Client: My target is the Smr domain-containing protein from Suillus: MEEHFKQSQEAFARDERALAKQLSLKGQEHKANMVRLDKVASTKIFQENNQGLMPDTVDLHGLFVPEAKIYFGNAVRGARDCGELSLHVIVGRGNHSENNIARIKPAIQEYGRSLGLDVGVDPFNNGCLVVSLDPS

My starting binder is: SEEARRLLDEFARAFEALAEDPDATPEEVEGALYGALELFIERIGPDNAGALKEIRRLARDAYDEVEERLAQ

Computed backbone of the complex, before any changes:
């Protein structure tokens, strides 16, 4: 009785771990596949989050930090080319926004300052940074 | 969709199992992230940004828990 019950519990736990292991092995097979999957995910996330936004705003939430830095740089250049006086950068939005703010906000502040930009926080929205752009 | 929701629930349980496994490594969680992304895109497609964000969140939470345990 006890041995069969214990074996049944172990088989059930193994089924859940077996799926996790299968996913892990599948993902580790190809480093190039990981780069492709990151590109697919970040591209789709960025496109949907930024659909319909004005050129003075960029939404980086849901991105990994390296991706957010790339899109931030592109957005700064784009805003300057359009003659914008500032860029509004959304770093946290919606459910679980605290995690996005904790990871993306300081990384973008540091990166922006390393580029010589004046990066502040929107006094009315902790999930939004405001980058001051030099008029051309 | 119902199929997308069911698959996300399976991923949530799998990432929770990794987070609770004392032998799990950050490398295994990273692998599971990309396996889940690939499986989701293959079965559902790449157009559900909300689901892609959720898969990434699940992996990040599991990764953080595994790293915290290893730091002890």
């Amino acid at each position: 009785m006890e041995e069969h019950f214990k074996q049944s519990q172990e088989a059930f736990a193994r089924d859940e771990r077996a799926l996790a292991k299968q996913l892990s092995l599948k993902g580790q097979e190809h480093k190039a596949n990981m780069v492709r999957l990151d590109k697919v995910a970040s591209t789709k996330i960025f496109q949907e989050n930024n659909q319909g936004l004005m050129p003075d705003t960029v939404d980086l939430h849901g991105l990994f930090v390296p991706e957010a830095k790339i899109y931030f740089g592109n957005a700064v250049r784009g805003a300057r080319d359009c003659g914008e006086l500032s860029l509004h950068v959304i770093v946290g939005r919606g459910n679980h926004s605290e995690n996005n703010i904790a990871r993306i906000k300081p990384a973008i502040q540091e990166y922006g300052r390393s580029l010589g930009l004046d990066v502040g926080v929107d006094p009315f929205n902790n999930g939004c940074l405001v980058v001051s752009l030099d008029p051309s | 969709s119902e199929e997308a929701r069911r698959l996300l629930d399976e991923f949530a349980r799998a990432f929770e199992a990794l987070a609770e496994d004392p032998d799990a490594t950050p490398e295994e969680v990273e692998g599971a992230l990309y396996g889940a992304l690939e499986l989701f895109i293959e079965r559902i497609g790449p157009d559900n940004a909300g689901a892609l964000k959720e898969i990434r969140r699940l992996a990040r939470d599991a990764y953080d828990e595994v790293e915290e345990r290893l730091a002890q």

Consultant: All the structures and binding outcomes I describe are computed, not measured.

Client: How does E38D with R56V look for binding?

Consultant: Very poor; predicted binding deteriorates sharply, with no reliable placement. In the parent sequence, binder Glu38 rests against target Lys26 and Leu37. Binder Arg56 forms salt bridges with target Asp38 and Glu67 and lies against Ile45 and Phe64. Valine cannot make those bridges, a plausible cause, though either replacement could contribute.

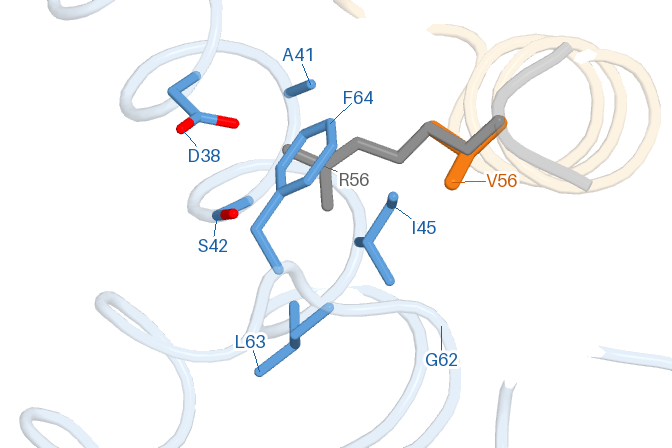
R56V, with the old side chain gray, the new one orange, and target residues including Asp38, Ile45 and Phe64 blue. Each close-up shows one of several predicted models, with close polar atoms joined by dashes; the description keeps to bonds found in a majority of the models.

Client: Does E27L raise, lower or preserve binding?

Consultant: It preserves predicted binding. On the binder's second helix, Glu27 only grazes target Ser24 and Gln28, and leucine only grazes Gln28 and Lys31. The position seems peripheral, and the parent sequence stays.

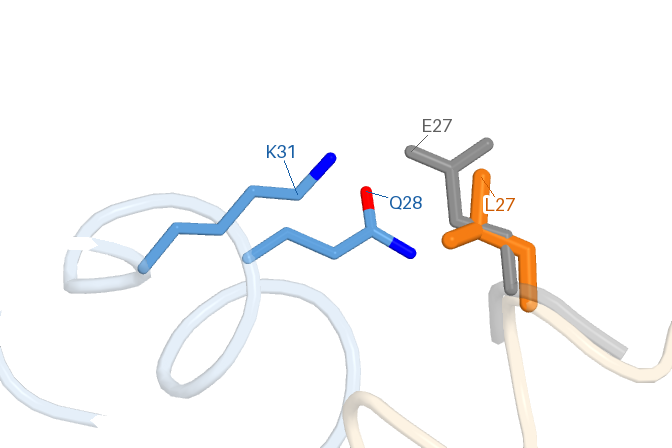
E27L beside target Gln28 and Lys31.

Client: Is the design with Y34K and R56K predicted to be the better binder?

Consultant: No, predicted far worse, without a dependable pose. Binder Tyr34 ordinarily covers target Met34 and Leu37 and hydrogen-bonds to Asp38. Lysine lacks that ring, and at 56 it keeps the charge but lacks arginine's broad, forked tip. Either loss could matter.

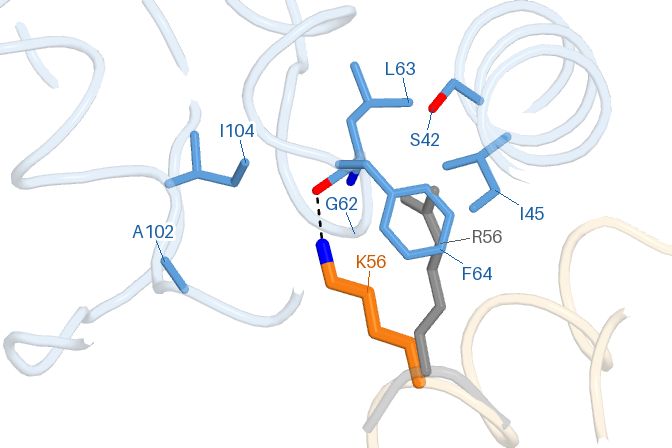
R56K near target Ile45, Gly62 and Phe64.

Client: Would I regret ordering R57W, binding-wise?

Consultant: No, it improves predicted binding. Both side chains, on the binder's third helix, meet target His96, but tryptophan's flat rings probably fit the histidine better. Binder Glu54 also gains a hydrogen bond to that histidine. This design becomes the parent sequence.

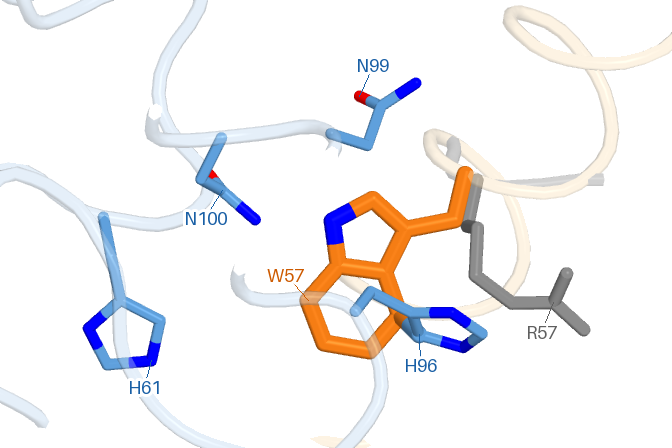
R57W with target His61, His96, Asn99 and Asn100.

Client: Tag L52Y plus R60M as better, worse or a tie.

Consultant: Better, by prediction, so both carry forward. Binder Tyr52 keeps leucine's contacts with target Ala41, Lys44 and Ile45 and adds Val40. Binder Met60 stays against target Arg103, replacing a positive charge that presumably repelled it, and touches Phe64. I cannot divide the credit.

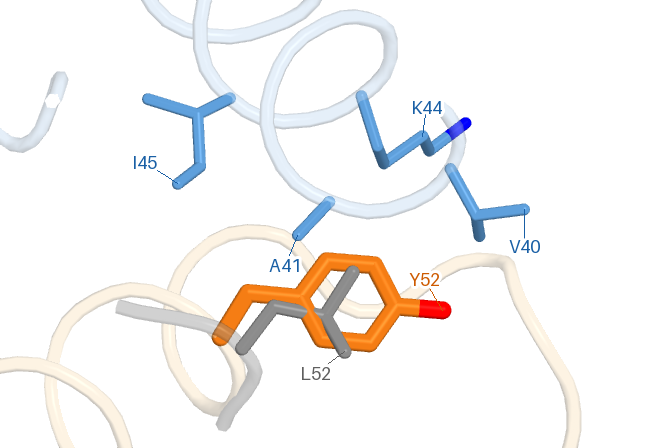
L52Y against target Val40, Ala41, Lys44 and Ile45.

Client: Tighter or looser binding after W57Y?

Consultant: Looser, in the prediction. Binder Trp57 lies against target His96 and Asn99. Tyrosine keeps His96, reaches Gly62 and hydrogen-bonds to Asn100, but gives up Asn99, and binder Glu54 loses its bond to His96. The larger ring system seems to suit this spot, so tryptophan stays.

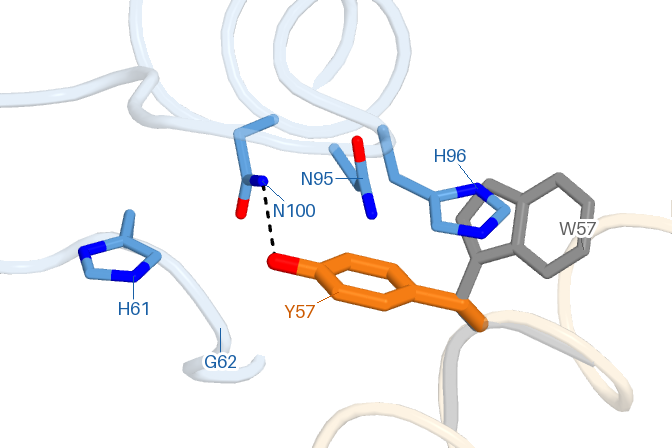
W57Y near target Gly62, His96 and Asn100.

Client: How does R56D look?

Consultant: Very poor; predicted binding falls steeply, and no trustworthy complex emerges. This lone replacement shows that binder Arg56 matters in itself. Aspartate would bring negative charge toward target Glu67, arginine's salt-bridge partner, and is probably too short to cover Ile45 and Phe64.

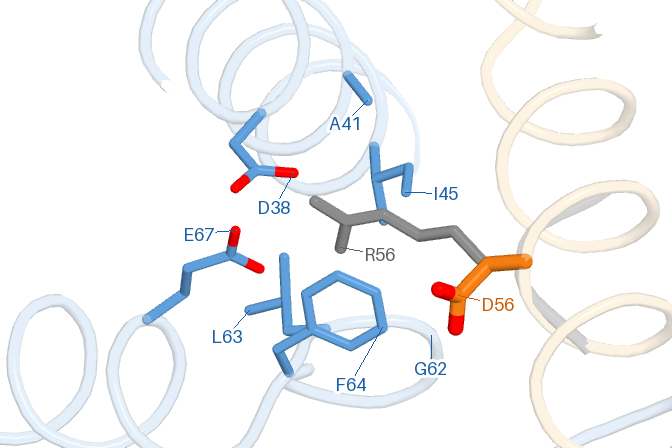
R56D among target Asp38, Ile45, Phe64 and Glu67.

Client: Does D47N with A51G raise, lower or preserve binding?

Consultant: It lowers predicted binding, so neither is kept. In the binder's loop, Asn47 trades aspartate's salt bridge with target Lys44 for a hydrogen bond. Binder position 51 has no consistent target contact either way, but glycine may destabilize the third helix.

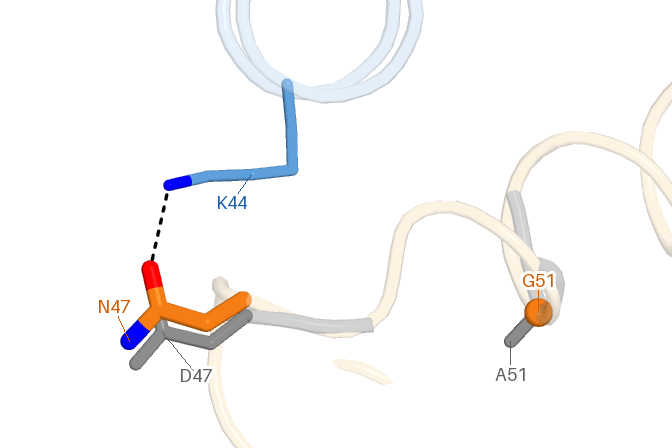
D47N and A51G, with target Lys44.

Client: Is the design with F11L, D47N and Y63R the better binder?

Consultant: Yes, predicted better, and all three enter the parent sequence. The contacts do not explain why. Binder Leu11 just brushes target Leu23, Asn47 touches target Lys44 without the salt bridge, and binder position 63 makes no lasting contact. That bridge looks dispensable, which casts suspicion on the glycine in the previous design.

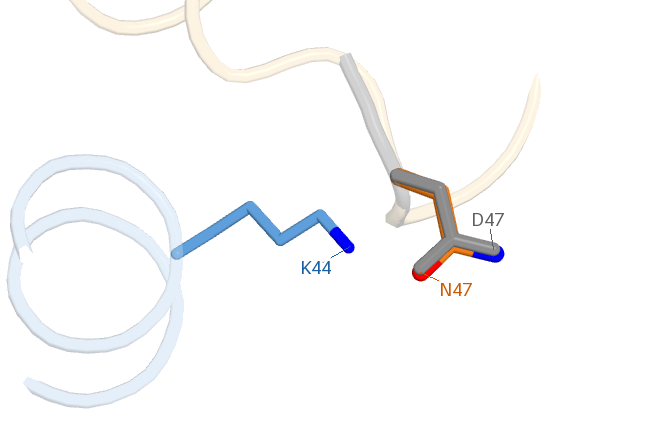
D47N beside target Lys44.

Client: Would I regret ordering E42R?

Consultant: Not really; predicted binding is about unchanged. Binder Glu42 forms a salt bridge with target Lys26, while arginine finds no regular partner. That ion pair apparently contributes little, perhaps because water competes for it. The parent sequence keeps glutamate.

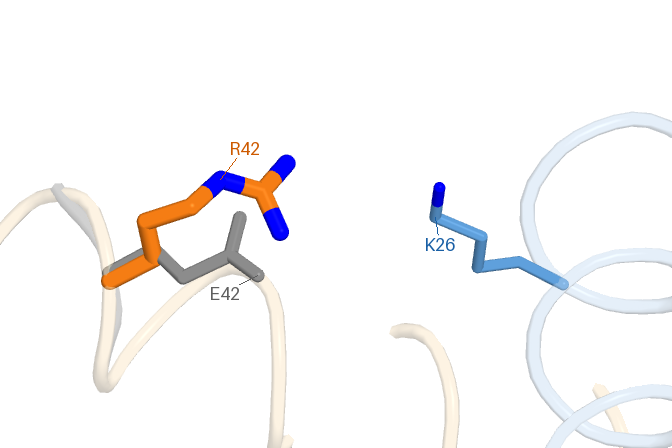
E42R near target Lys26.

Client: Better, worse or a tie for N47D with Y52L?

Consultant: Worse, as modelled. Binder Asp47 restores the salt bridge to target Lys44, but Leu52 no longer reaches target Val40, and binder Ala49 loses target Ile45. This suggests that tyrosine's wider coverage is worth more than the bridge, although the two reversions are not separated.

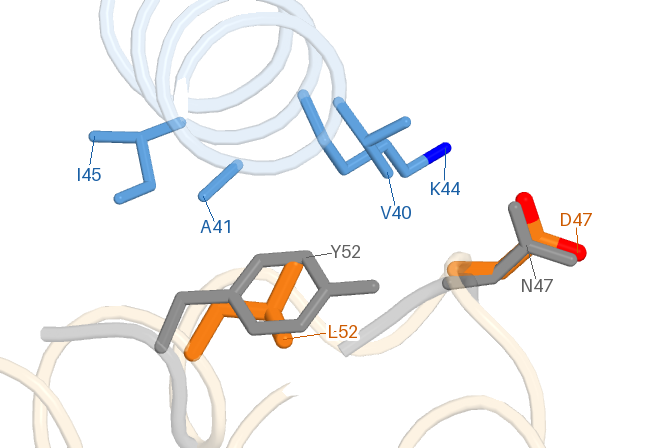
Y52L and N47D with target Val40, Ala41, Lys44 and Ile45.

Client: Tighter or looser after G31H, E38H and N47Y?

Consultant: Predicted much looser. Binder His31 presses against target Ser24 and Gln28, which glycine only skims. Binder His38 adds target His30 and Met34 to its Lys26 contact, and Tyr47 hydrogen-bonds to target Glu48. However, binder Tyr34 loses target Leu37 and its bond to Asp38. The added bulk may disturb how the second helix sits.

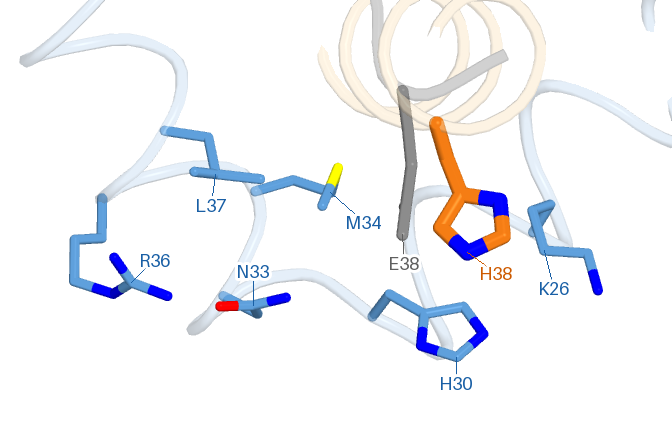
E38H near target Lys26, His30, Met34 and Leu37.

Client: How do E10V, E30L and K53E look together?

Consultant: Very poor; computed binding drops a long way. Binder positions 10 and 30 retain only faint contact with target Leu19 and Met34, respectively. Binder Glu53 still touches target Ile45 and Gly62 but loses lysine's hydrogen bonds to Asn49 and His61. Glutamate cannot donate such bonds, which may explain part of the drop.

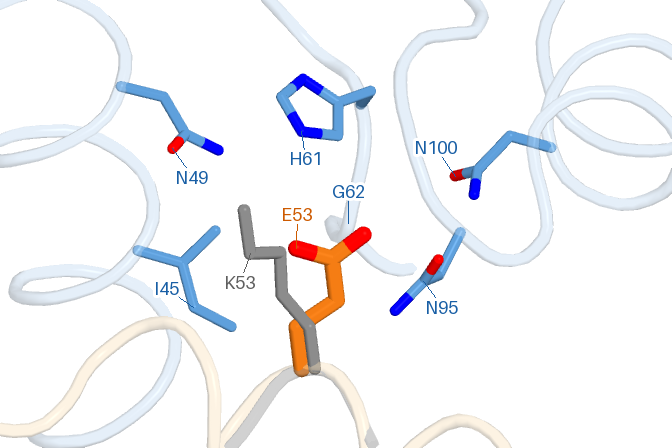
K53E with target Ile45, Asn49, His61 and Gly62.

Client: Does A17N with L39A raise, lower or preserve binding?

Consultant: The prediction is that it preserves it, so the parent sequence stands. Binder position 17 loses contact with target Glu16 and Arg17, and position 39 with target Leu23. Neither contact appears essential.

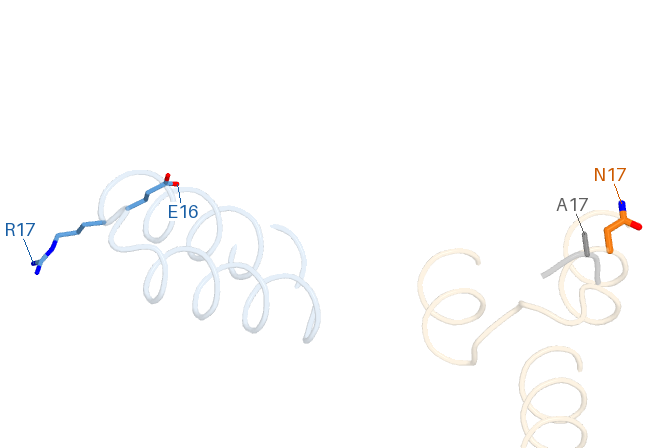
A17N beside target Glu16 and Arg17.

Client: Is the design with R13Y, L18V and Y52E the better binder?

Consultant: No, predicted far worse, with no credible binding arrangement. In the binder's first helix, Arg13 ordinarily touches target Phe12 and pairs with Glu16, while Leu18 meets target Ala20. Glutamate at 52 would put charge against the largely nonpolar patch of target Val40, Ala41 and Ile45. That seems costly, but all three replacements are suspects.

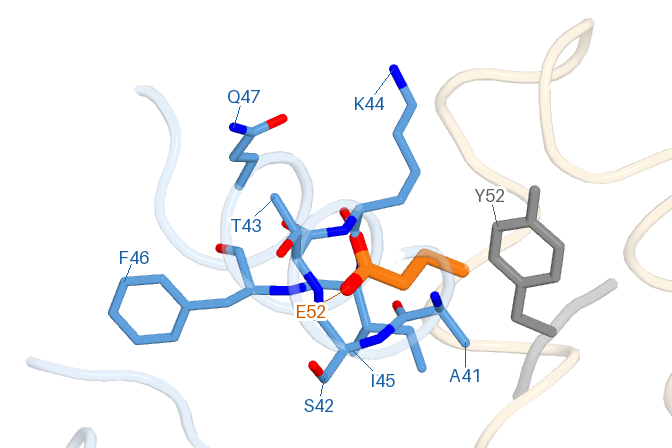
Y52E near target Ala41, Lys44 and Ile45.

Client: Would I regret ordering E10D, R13F and E38Q together?

Consultant: Probably; predicted binding gets worse. Binder Asp10 leaves target Leu19 and sits near the like-charged Glu16. Binder Phe13 still touches target Phe12 and Glu16 but cannot form the salt bridge, and Gln38 only brushes target Lys26 and nearby residues. Less favorable charge pairing may be the common thread.

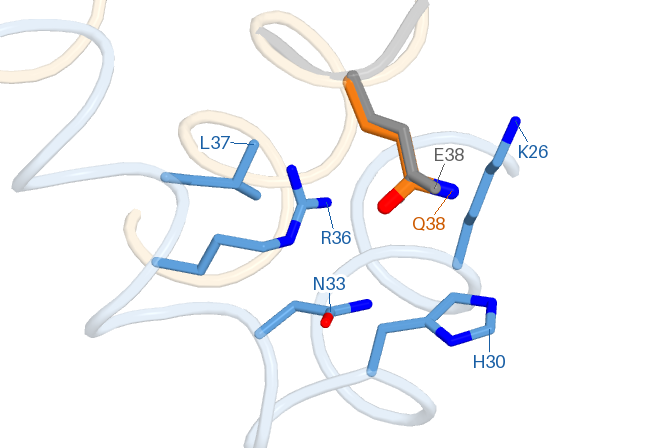
E38Q near target Lys26, Asn33, Arg36 and Leu37.

Client: Better, worse or a tie for A17N, E38Y and M60E?

Consultant: Far worse in the prediction, which cannot place the binder with confidence. A17N was tolerated alongside L39A, so suspicion falls on the others. Binder Tyr38 may crowd the area around target Lys26. Binder Glu60 could in principle pair with target Arg103, which methionine touches, but it does not rescue this design.

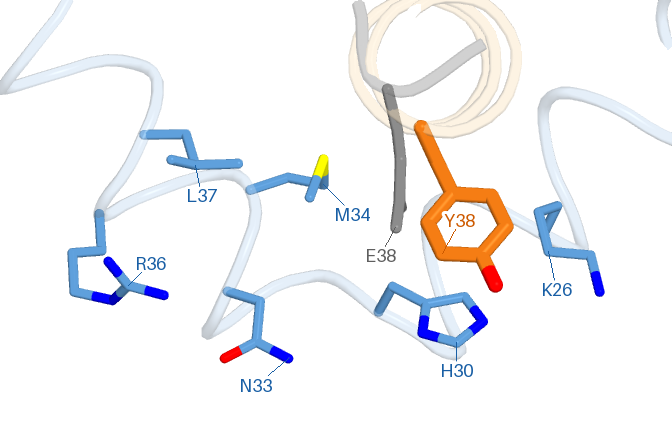
E38Y among target Lys26, His30, Met34 and Leu37.

Client: Which design is best overall?

Consultant: The one carrying F11L, D47N, L52Y, R57W, R60M and Y63R, predicted to bind far better than the start, with a confidently modelled interface: SEEARRLLDELARAFEALAEDPDATPEEVEGALYGALELFIERIGPNNAGAYKEIRWLAMDARDEVEERLAQ

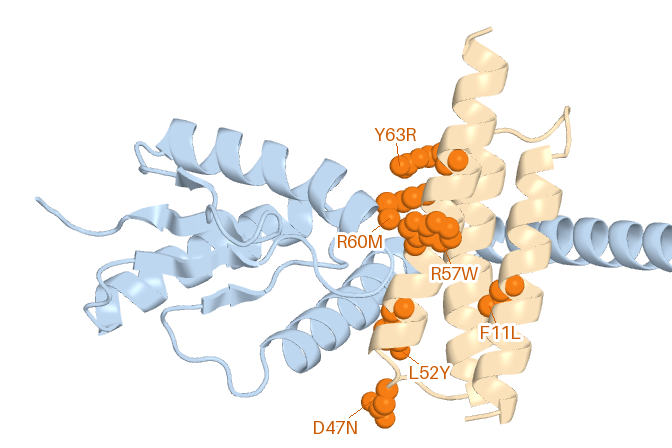
The whole final complex, with the target pale blue, the binder pale orange, and side chains that differ from the start as orange spheres.

Client: What does this target want from a binder?

Consultant: The predictions chiefly favor a well-fitted third helix. Single replacements support arginine at binder position 56, between target Asp38 and Glu67, and tryptophan at 57, against target His96. Combined replacements point to tyrosine at 52 over the target's Val40 to Ile45 patch, a hydrogen-bonding lysine at 53, and uncharged methionine at 60 beside target Arg103.

Elsewhere, they favor keeping binder Tyr34 against target Met34, Leu37 and Asp38, Glu38 by target Lys26, and Arg13 paired with target Glu16, though none is tested alone. Binder positions 17, 27, 39 and 42 look tolerant.

They argue against aspartate at 56 and, less certainly, against acidic residues at 52 and 53, glycine at 51, and bulky rings at 31 and 38.